# Editing a nanobody against glucose-1-phosphate thymidylyltransferase

The target is glucose-1-phosphate thymidylyltransferase from the Nitrospinae/Tectomicrobia group.

Target sequence: MSVTAATAYFLRLAEFPHRELFDGLAHVWEAVRDLEAFTQCLVEEPGLPEGTESDLRGLRVEDGLIASEGLFLAKRRFRVARAGVRIEVGVRIEPGVVVKGPSVLCAGAELRHGAYLRGSCLIGPDAIVGHATEVKNSLFLNHADAGHFAYVGDSLLGAGANLGAGAKLANLQLRTEEEKRGKGKPRSIRIRVEGQSLDTGLRKFGAVVGDDAEVGCNAVTSPGTLLGPGCWVTPNANVPKGIYPPAHLIRSEASRVEVTPRPR

Starting nanobody, numbered sequentially like the target: QVQLQESGGGLVQAGGSLRLSCAVSGIIVSEETMYWYRQAPGKQRELVAIILVGGKTLYADSAKGRFTISRDNTKNTVYLQMDNLKPEDTAVYYCNARLQEDKYWGQGTQVTVSS

Co-folded model of the target and the binder:
Amino acid sequence: MSVTAATAYFLRLAEFPHRELFDGLAHVWEAVRDLEAFTQCLVEEPGLPEGTESDLRGLRVEDGLIASEGLFLAKRRFRVARAGVRIEVGVRIEPGVVVKGPSVLCAGAELRHGAYLRGSCLIGPDAIVGHATEVKNSLFLNHADAGHFAYVGDSLLGAGANLGAGAKLANLQLRTEEEKRGKGKPRSIRIRVEGQSLDTGLRKFGAVVGDDAEVGCNAVTSPGTLLGPGCWVTPNANVPKGIYPPAHLIRSEASRVEVTPRPR
Amino acid sequence: QVQLQESGGGLVQAGGSLRLSCAVSGIIVSEETMYWYRQAPGKQRELVAIILVGGKTLYADSAKGRFTISRDNTKNTVYLQMDNLKPEDTAVYYCNARLQEDKYWGQGTQVTVSS
Repeated sequence: MSVTAATAYFLRLAEFPHRELFDGLAHVWEAVRDLEAFTQCLVEEPGLPEGTESDLRGLRVEDGLIASEGLFLAKRRFRVARAGVRIEVGVRIEPGVVVKGPSVLCAGAELRHGAYLRGSCLIGPDAIVGHATEVKNSLFLNHADAGHFAYVGDSLLGAGANLGAGAKLANLQLRTEEEKRGKGKPRSIRIRVEGQSLDTGLRKFGAVVGDDAEVGCNAVTSPGTLLGPGCWVTPNANVPKGIYPPAHLIRSEASRVEVTPRPR
Repeated sequence: QVQLQESGGGLVQAGGSLRLSCAVSGIIVSEETMYWYRQAPGKQRELVAIILVGGKTLYADSAKGRFTISRDNTKNTVYLQMDNLKPEDTAVYYCNARLQEDKYWGQGTQVTVSS
């Protein structure tokens, strides 16, 4: 089993109803590349009914988004074509939530007060996007939970994975002068695998958080971090880019500072 | 520089067929997700078809069963084969490439389906 295969991180992938996202992928991060297109096609799936006035009670619909104005519970599955949003049975949305399309909220998913979904969000069955958590171009597998003011951008959260309060999955490398001035192409994120540097082809890539991994409060992962299933990341840890094996404790020491010239 | 040039549009009777082409330079079509969109007068631009990097194809409901997206990697060209055309397919058709958050569009090609 390759350490970059989806099955190295997502042990319960067979339980995810849209697992075909991963069909034929060589590297797990390729799902991040494909997620927008895949999510858009799920919203436009043949046979998915348009939401009625009754279905949309508690939601304000605008071009490209829905916004919750009260408690919402989905009693059946439907799409909101104007918003680009698909909602399955049992989805719960508290007031103060904004969901931009394309987005799919799978059965029983829960969006708590102040959650902000910025599009290309595929939220798996019974997963939780909690208070003031921001999500962009990311997948939550079954029961994945980002309960409090987390940032989840260009990332994949495994089944039962948990982000502690304030955890941030950083998705953008520090920019060079050329990148800041708009000259040259932004660098893609590269990941070292078994002595080789692999180009992900992604200019933004957060983390792959394997099934049942626990990411502590205020931990920060660097762009291109892959956490094996069952990893524990201690609170306030700084997790460098790279691949971390399953069932390991990950902590960082906080007291050393290095000062070197930055790459130009 | 990325350039996309659509061609193959025209006037066709209902029930007819057309093949649209999108010649691409500046990127490699097999390495990017490629899209076809269309826009009828007074309406929003809407998705028609997608071909993913791995070759998987995805279709909007209005296109499924009638339209086929494909690519020719040696010519760096994306195609949309449109069969059993209906008057409601009348629109300007656009090719689109996405390099993550950067979007590149062609100028479009007009398809007109007469009843």

Every structure and outcome here is a computed prediction, and none has been measured in an experiment.

## The CDR2 and CDR3 loops

What happens when I50K puts a lysine into the binder's CDR2?

Result: The design is expected to be a much weaker binder than the starting nanobody. Ile50 rests against Ala37 on a helical face of the target, whereas with Lys50 the binding arrangement is too uncertain to read contacts from. Alanine offers only a methyl group, which probably suits a nonpolar neighbour far better than a charged one.

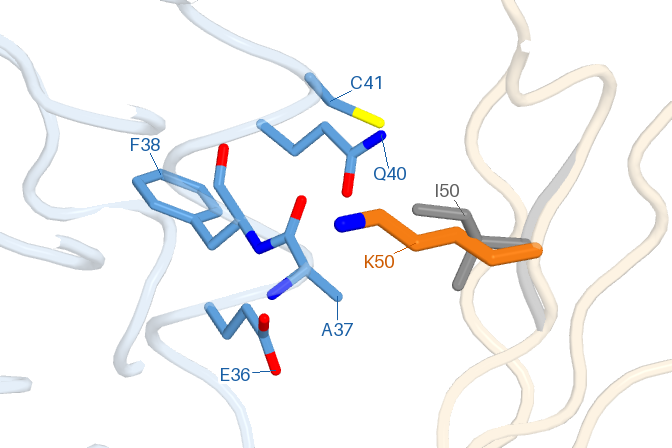
I50K near target Glu36, Ala37, Phe38, Gln40 and Cys41, with the variant overlaid on the earlier design's pose, the old side chain gray, the new one orange and target residues blue. The close-ups each come from a single predicted structure, whose polar contacts are dashed; some don't hold up in repeat predictions, and the text doesn't count them.

How does I50H fare at the same position?

Result: Predicted affinity is far lower than for the starting design. Once more, no reliable arrangement emerges to replace the packing of Ile50 on target Ala37. Histidine is often uncharged, so its polarity and flat ring may be enough to spoil the fit.

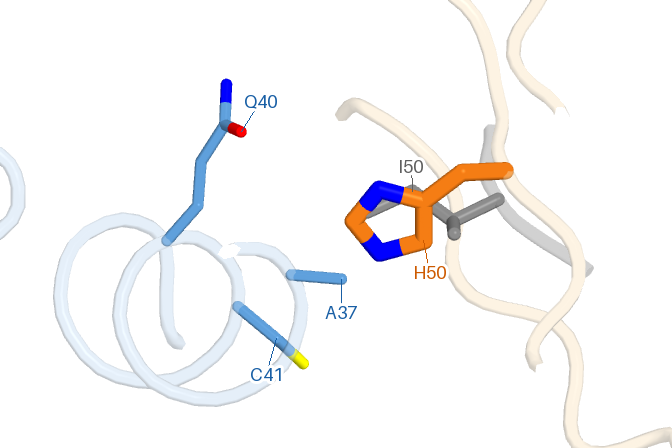
I50H with target Ala37, Gln40 and Cys41.

What does Q100I do in the binder's CDR3?

Result: The edit is predicted to be severely damaging. Gln100 hydrogen-bonds to the backbone of target Arg203 and Lys204 and lies against Lys204, while the Ile100 design cannot be placed with confidence. An isoleucine side chain cannot form hydrogen bonds, which suggests that the glutamine amide helps anchor CDR3 to this target loop.

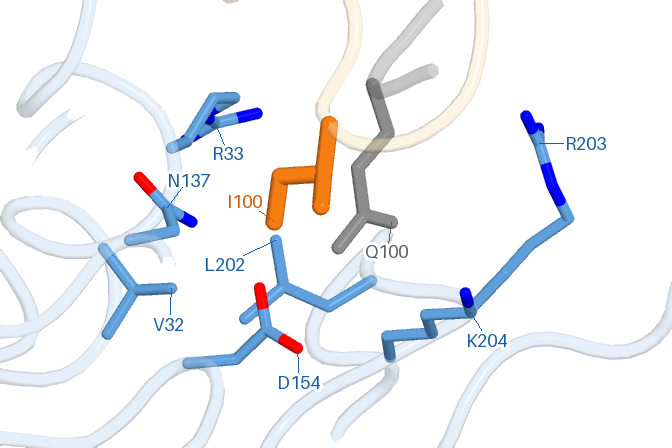
Q100I among target Val32, Arg33, Asn137, Asp154, Leu202, Arg203 and Lys204.

## Around the target's helical face

What comes of combining G26A in CDR1 with I50L in CDR2?

Result: The pair underperforms the starting design in silico, though less severely than the earlier edits. Binder position 26 has no lasting contact with the target as either glycine or alanine. Leu50 keeps the packing on target Ala37 and also reaches Cys41, so the contacts do not explain the loss. Leucine's different branching or the reduced backbone freedom at position 26 could be responsible, and this design cannot separate them.

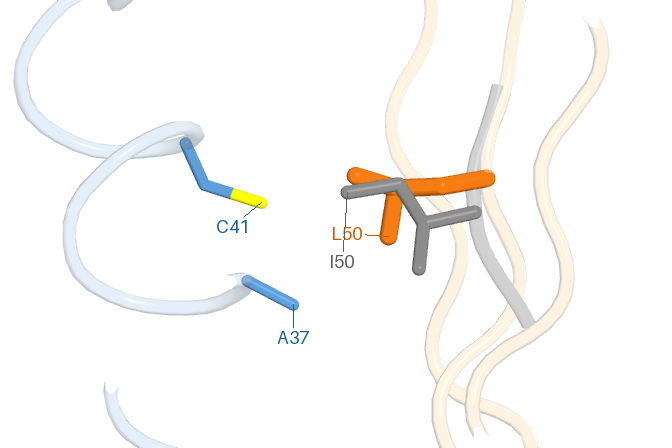
I50L with target Ala37 and Cys41.

And how does I28S in CDR1 do together with L58M in CDR2?

Result: This design is expected to be a stronger binder, and it becomes the best design so far, with both edits carried forward. Neither Ile28 nor Ser28 stays in touch with the target. Leu58 lies against target Cys41, and Met58 extends that contact to Phe38. A flexible, unbranched methionine plausibly settles further into this nonpolar patch, but Ser28 could also contribute indirectly.

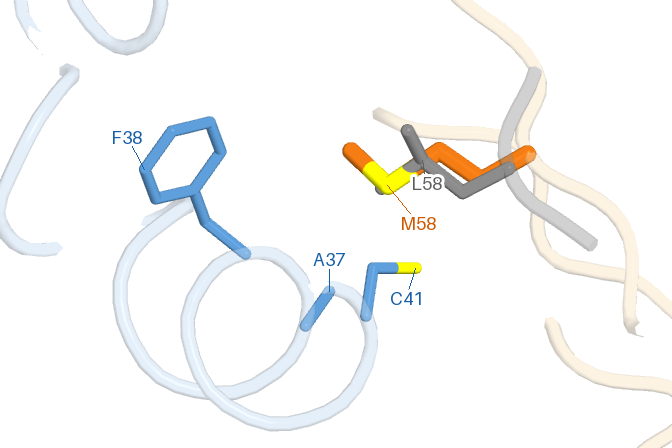
L58M with target Ala37, Phe38 and Cys41.

What follows when I50D brings an acid into CDR2?

Result: Predicted affinity falls far below that of the best design so far. Where Ile50 sits firmly on target Ala37, Asp50 only grazes it. The likely cost is lost packing, along with a carboxylate partly shielded from water. Neither sign of charge has suited this position.

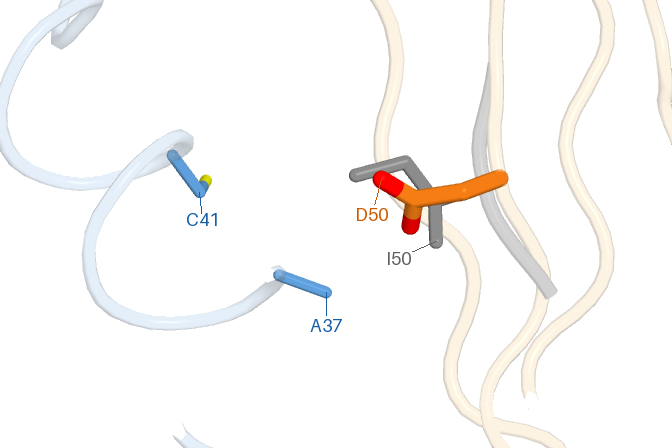
I50D with target Ala37 and Cys41.

How do M58I in CDR2 and D102E in CDR3 perform as a pair?

Result: Together they are predicted to be damaging. Ile58 retains target Cys41 but gives up the contact Met58 makes with Phe38. Asp102 forms a salt bridge with target Arg203, whereas Glu102 finds no consistent partner, perhaps because its extra methylene misplaces the charge. The binder's Glu101 gains packing on target Lys136, yet the design still trails. Each edit loses an interaction, so neither can be blamed alone.

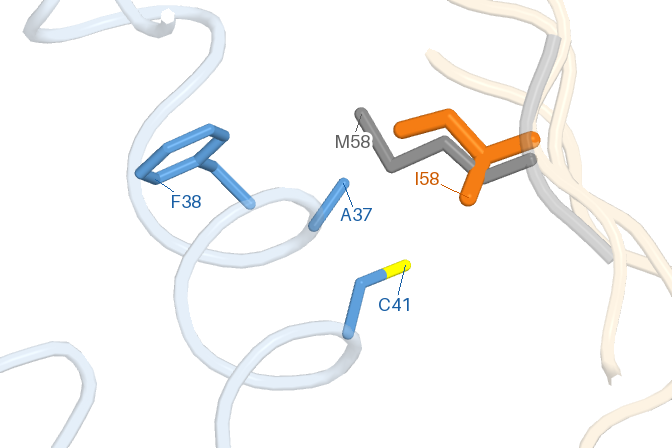
M58I with target Ala37, Phe38 and Cys41.

What is the effect of K103Q in CDR3?

Result: The edit is predicted to be tolerated, with essentially no change, and the best design so far keeps its lysine. Lys103 only brushes target Glu36, and Gln103 has no sustained contact at all. The lysine's charge apparently contributes little here, even with an acidic residue nearby.

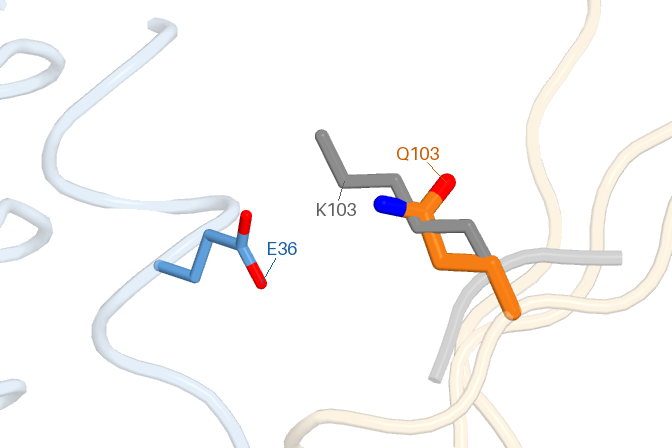
K103Q with target Glu36.

Where does Y35M, in CDR1, leave the design?

Result: It is expected to be a weaker binder than the best design so far. Tyr35 presses against target Ala37, while Met35 loses that contact and just skims Gln40. A broad, rigid ring probably covers this part of the helix better than a narrow, mobile chain, so hydrophobic character alone seems insufficient.

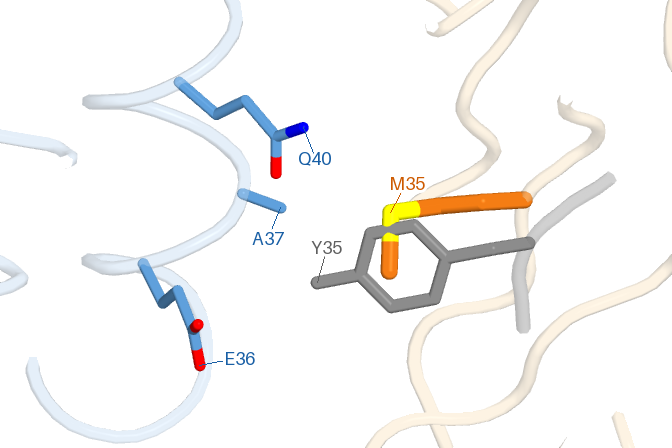
Y35M with target Glu36, Ala37 and Gln40.

What about I50Y, which places an aromatic ring in CDR2?

Result: The design underperforms the best design so far by a wide margin in silico. Like isoleucine, Tyr50 lies against target Ala37, and it adds a hydrogen bond to that residue's backbone. The binder's Glu101 also picks up a salt bridge with target Arg118. These gains do not account for the outcome, although the bulky ring may shift how the nanobody sits. Taken together, the substitutions at position 50 suggest a preference for a compact aliphatic side chain.

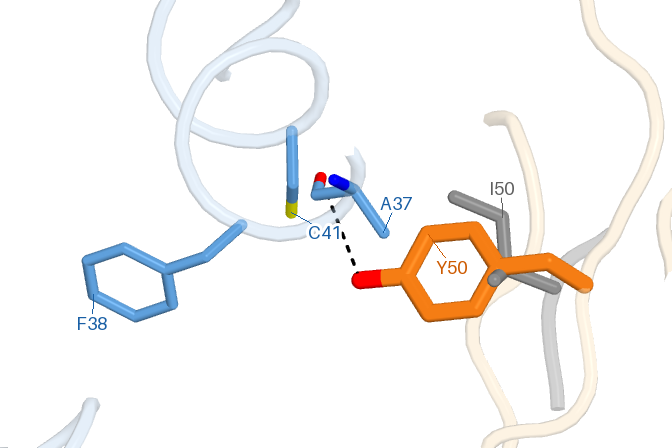
I50Y with target Ala37, Phe38 and Cys41.

## CDR3 and the other binding loops

What does L99E change in CDR3?

Result: Predicted affinity stays about the same, and the edit is not carried forward. Leu99 makes only glancing contact with target Arg203. Glu99 lies along target Lys185, forms a salt bridge with it, and hydrogen-bonds to Arg203 through the backbone. The cost of drawing charged groups away from water may cancel these gains, so a richer set of contacts need not mean a better design.

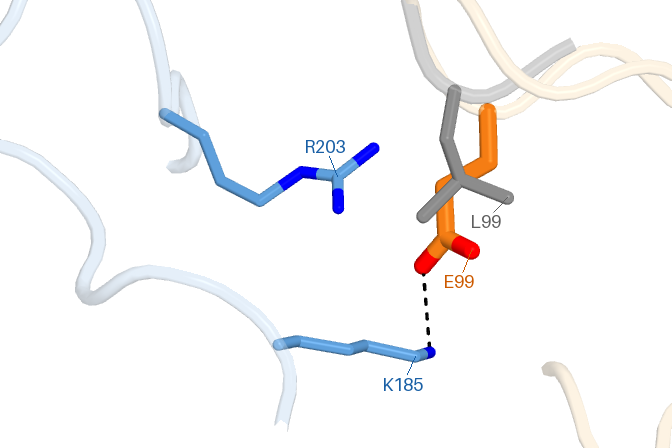
L99E with target Lys185 and Arg203.

How does K103R, an exchange of basic residues in CDR3, turn out?

Result: The edit is predicted to be advantageous, and it joins Ser28 and Met58 in the best design so far. The faint contact of Lys103 with target Glu36 becomes a salt bridge from Arg103, and the binder's Met58 now also rests on target Ala37. Arginine's longer reach and broad guanidinium group probably engage the carboxylate where lysine cannot. That fits the neutral outcome of K103Q, which had little interaction to lose.

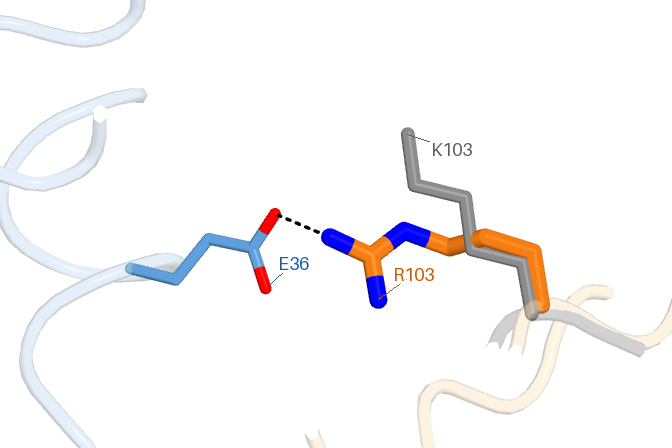
K103R with target Glu36.

What happens with E32Y in CDR1?

Result: The design strongly outperforms the best design so far in silico and takes its place. Glu32 and Tyr32 both make only marginal contact with target Arg203, so direct contacts do not explain a gain this large. The new interaction lies elsewhere, with the binder's Gln100 now nestling against target Leu202. Tyrosine may help position CDR3, or removing a negative charge may help, but both ideas remain conjecture.

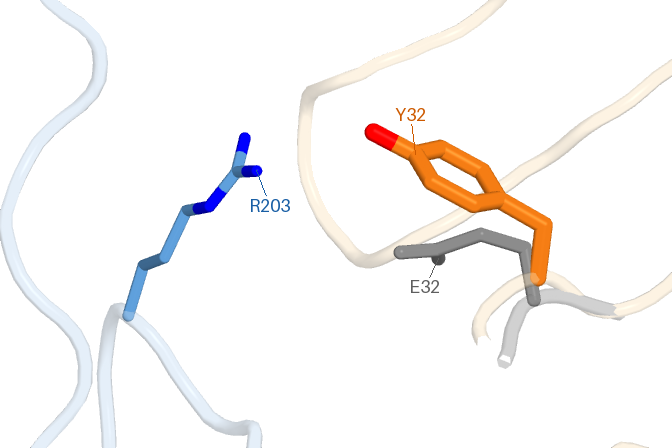
E32Y with target Arg203.

What does V53I do in CDR2?

Result: Predicted affinity is practically unchanged, so Val53 stays. Valine and isoleucine both lean against target Arg33. Each is branched and nonpolar, and the extra carbon appears to find nothing further to grip.

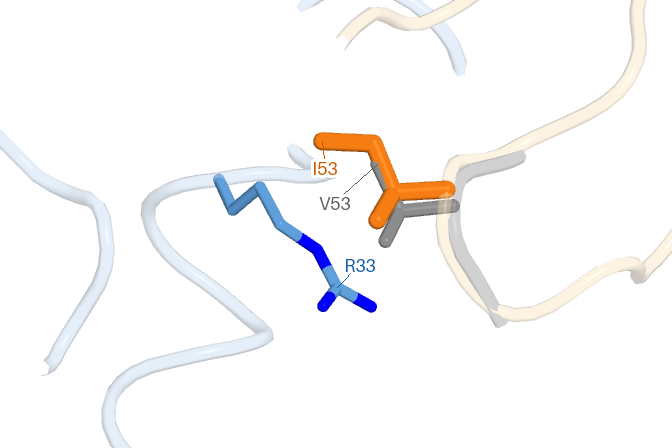
V53I with target Arg33.

## What the target wants

The best design overall carries I28S, E32Y, L58M and K103R. It is expected to be a much stronger binder than the starting nanobody, and its interface is predicted with confidence.

Final sequence: QVQLQESGGGLVQAGGSLRLSCAVSGISVSEYTMYWYRQAPGKQRELVAIILVGGKTMYADSAKGRFTISRDNTKNTVYLQMDNLKPEDTAVYYCNARLQEDRYWGQGTQVTVSS

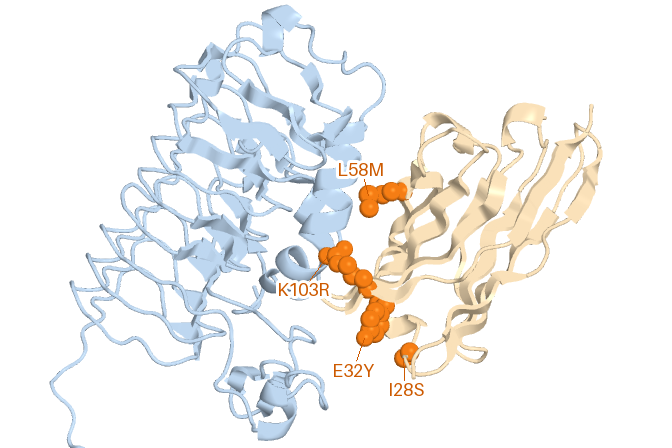
The whole final complex, with the target pale blue, the binder pale orange and the side chains that differ from the start shown as orange spheres.

On the target's helical face, the predictions favor closely fitted nonpolar packing. The binder's Tyr35, Ile50 and Met58 converge on target Ala37, and Met58 also covers Cys41. Position 35 does better with tyrosine than methionine, and position 50 does best with isoleucine. Methionine is the preferred choice at 58, although it was only tested alongside other edits. Valine and isoleucine serve equally at 53, against target Arg33.

In CDR3, the predictions favor polar groups with suitable reach. The binder's Gln100 hydrogen-bonds to the backbone of target Arg203 and Lys204. Its Glu101 pairs with target Lys136 and Lys204, its Asp102 with target Lys185 and Arg203, and its Arg98 and Arg103 with target Glu36. In CDR1, tyrosine is strongly preferred to glutamate at 32, for reasons that remain unclear.

The predictions argue most strongly against charged, polar or aromatic residues at binder position 50 and against trading the amide at 100 for isoleucine. Lengthening Asp102 is also suspect, and an added salt bridge, as at position 99, does not by itself promise higher predicted affinity.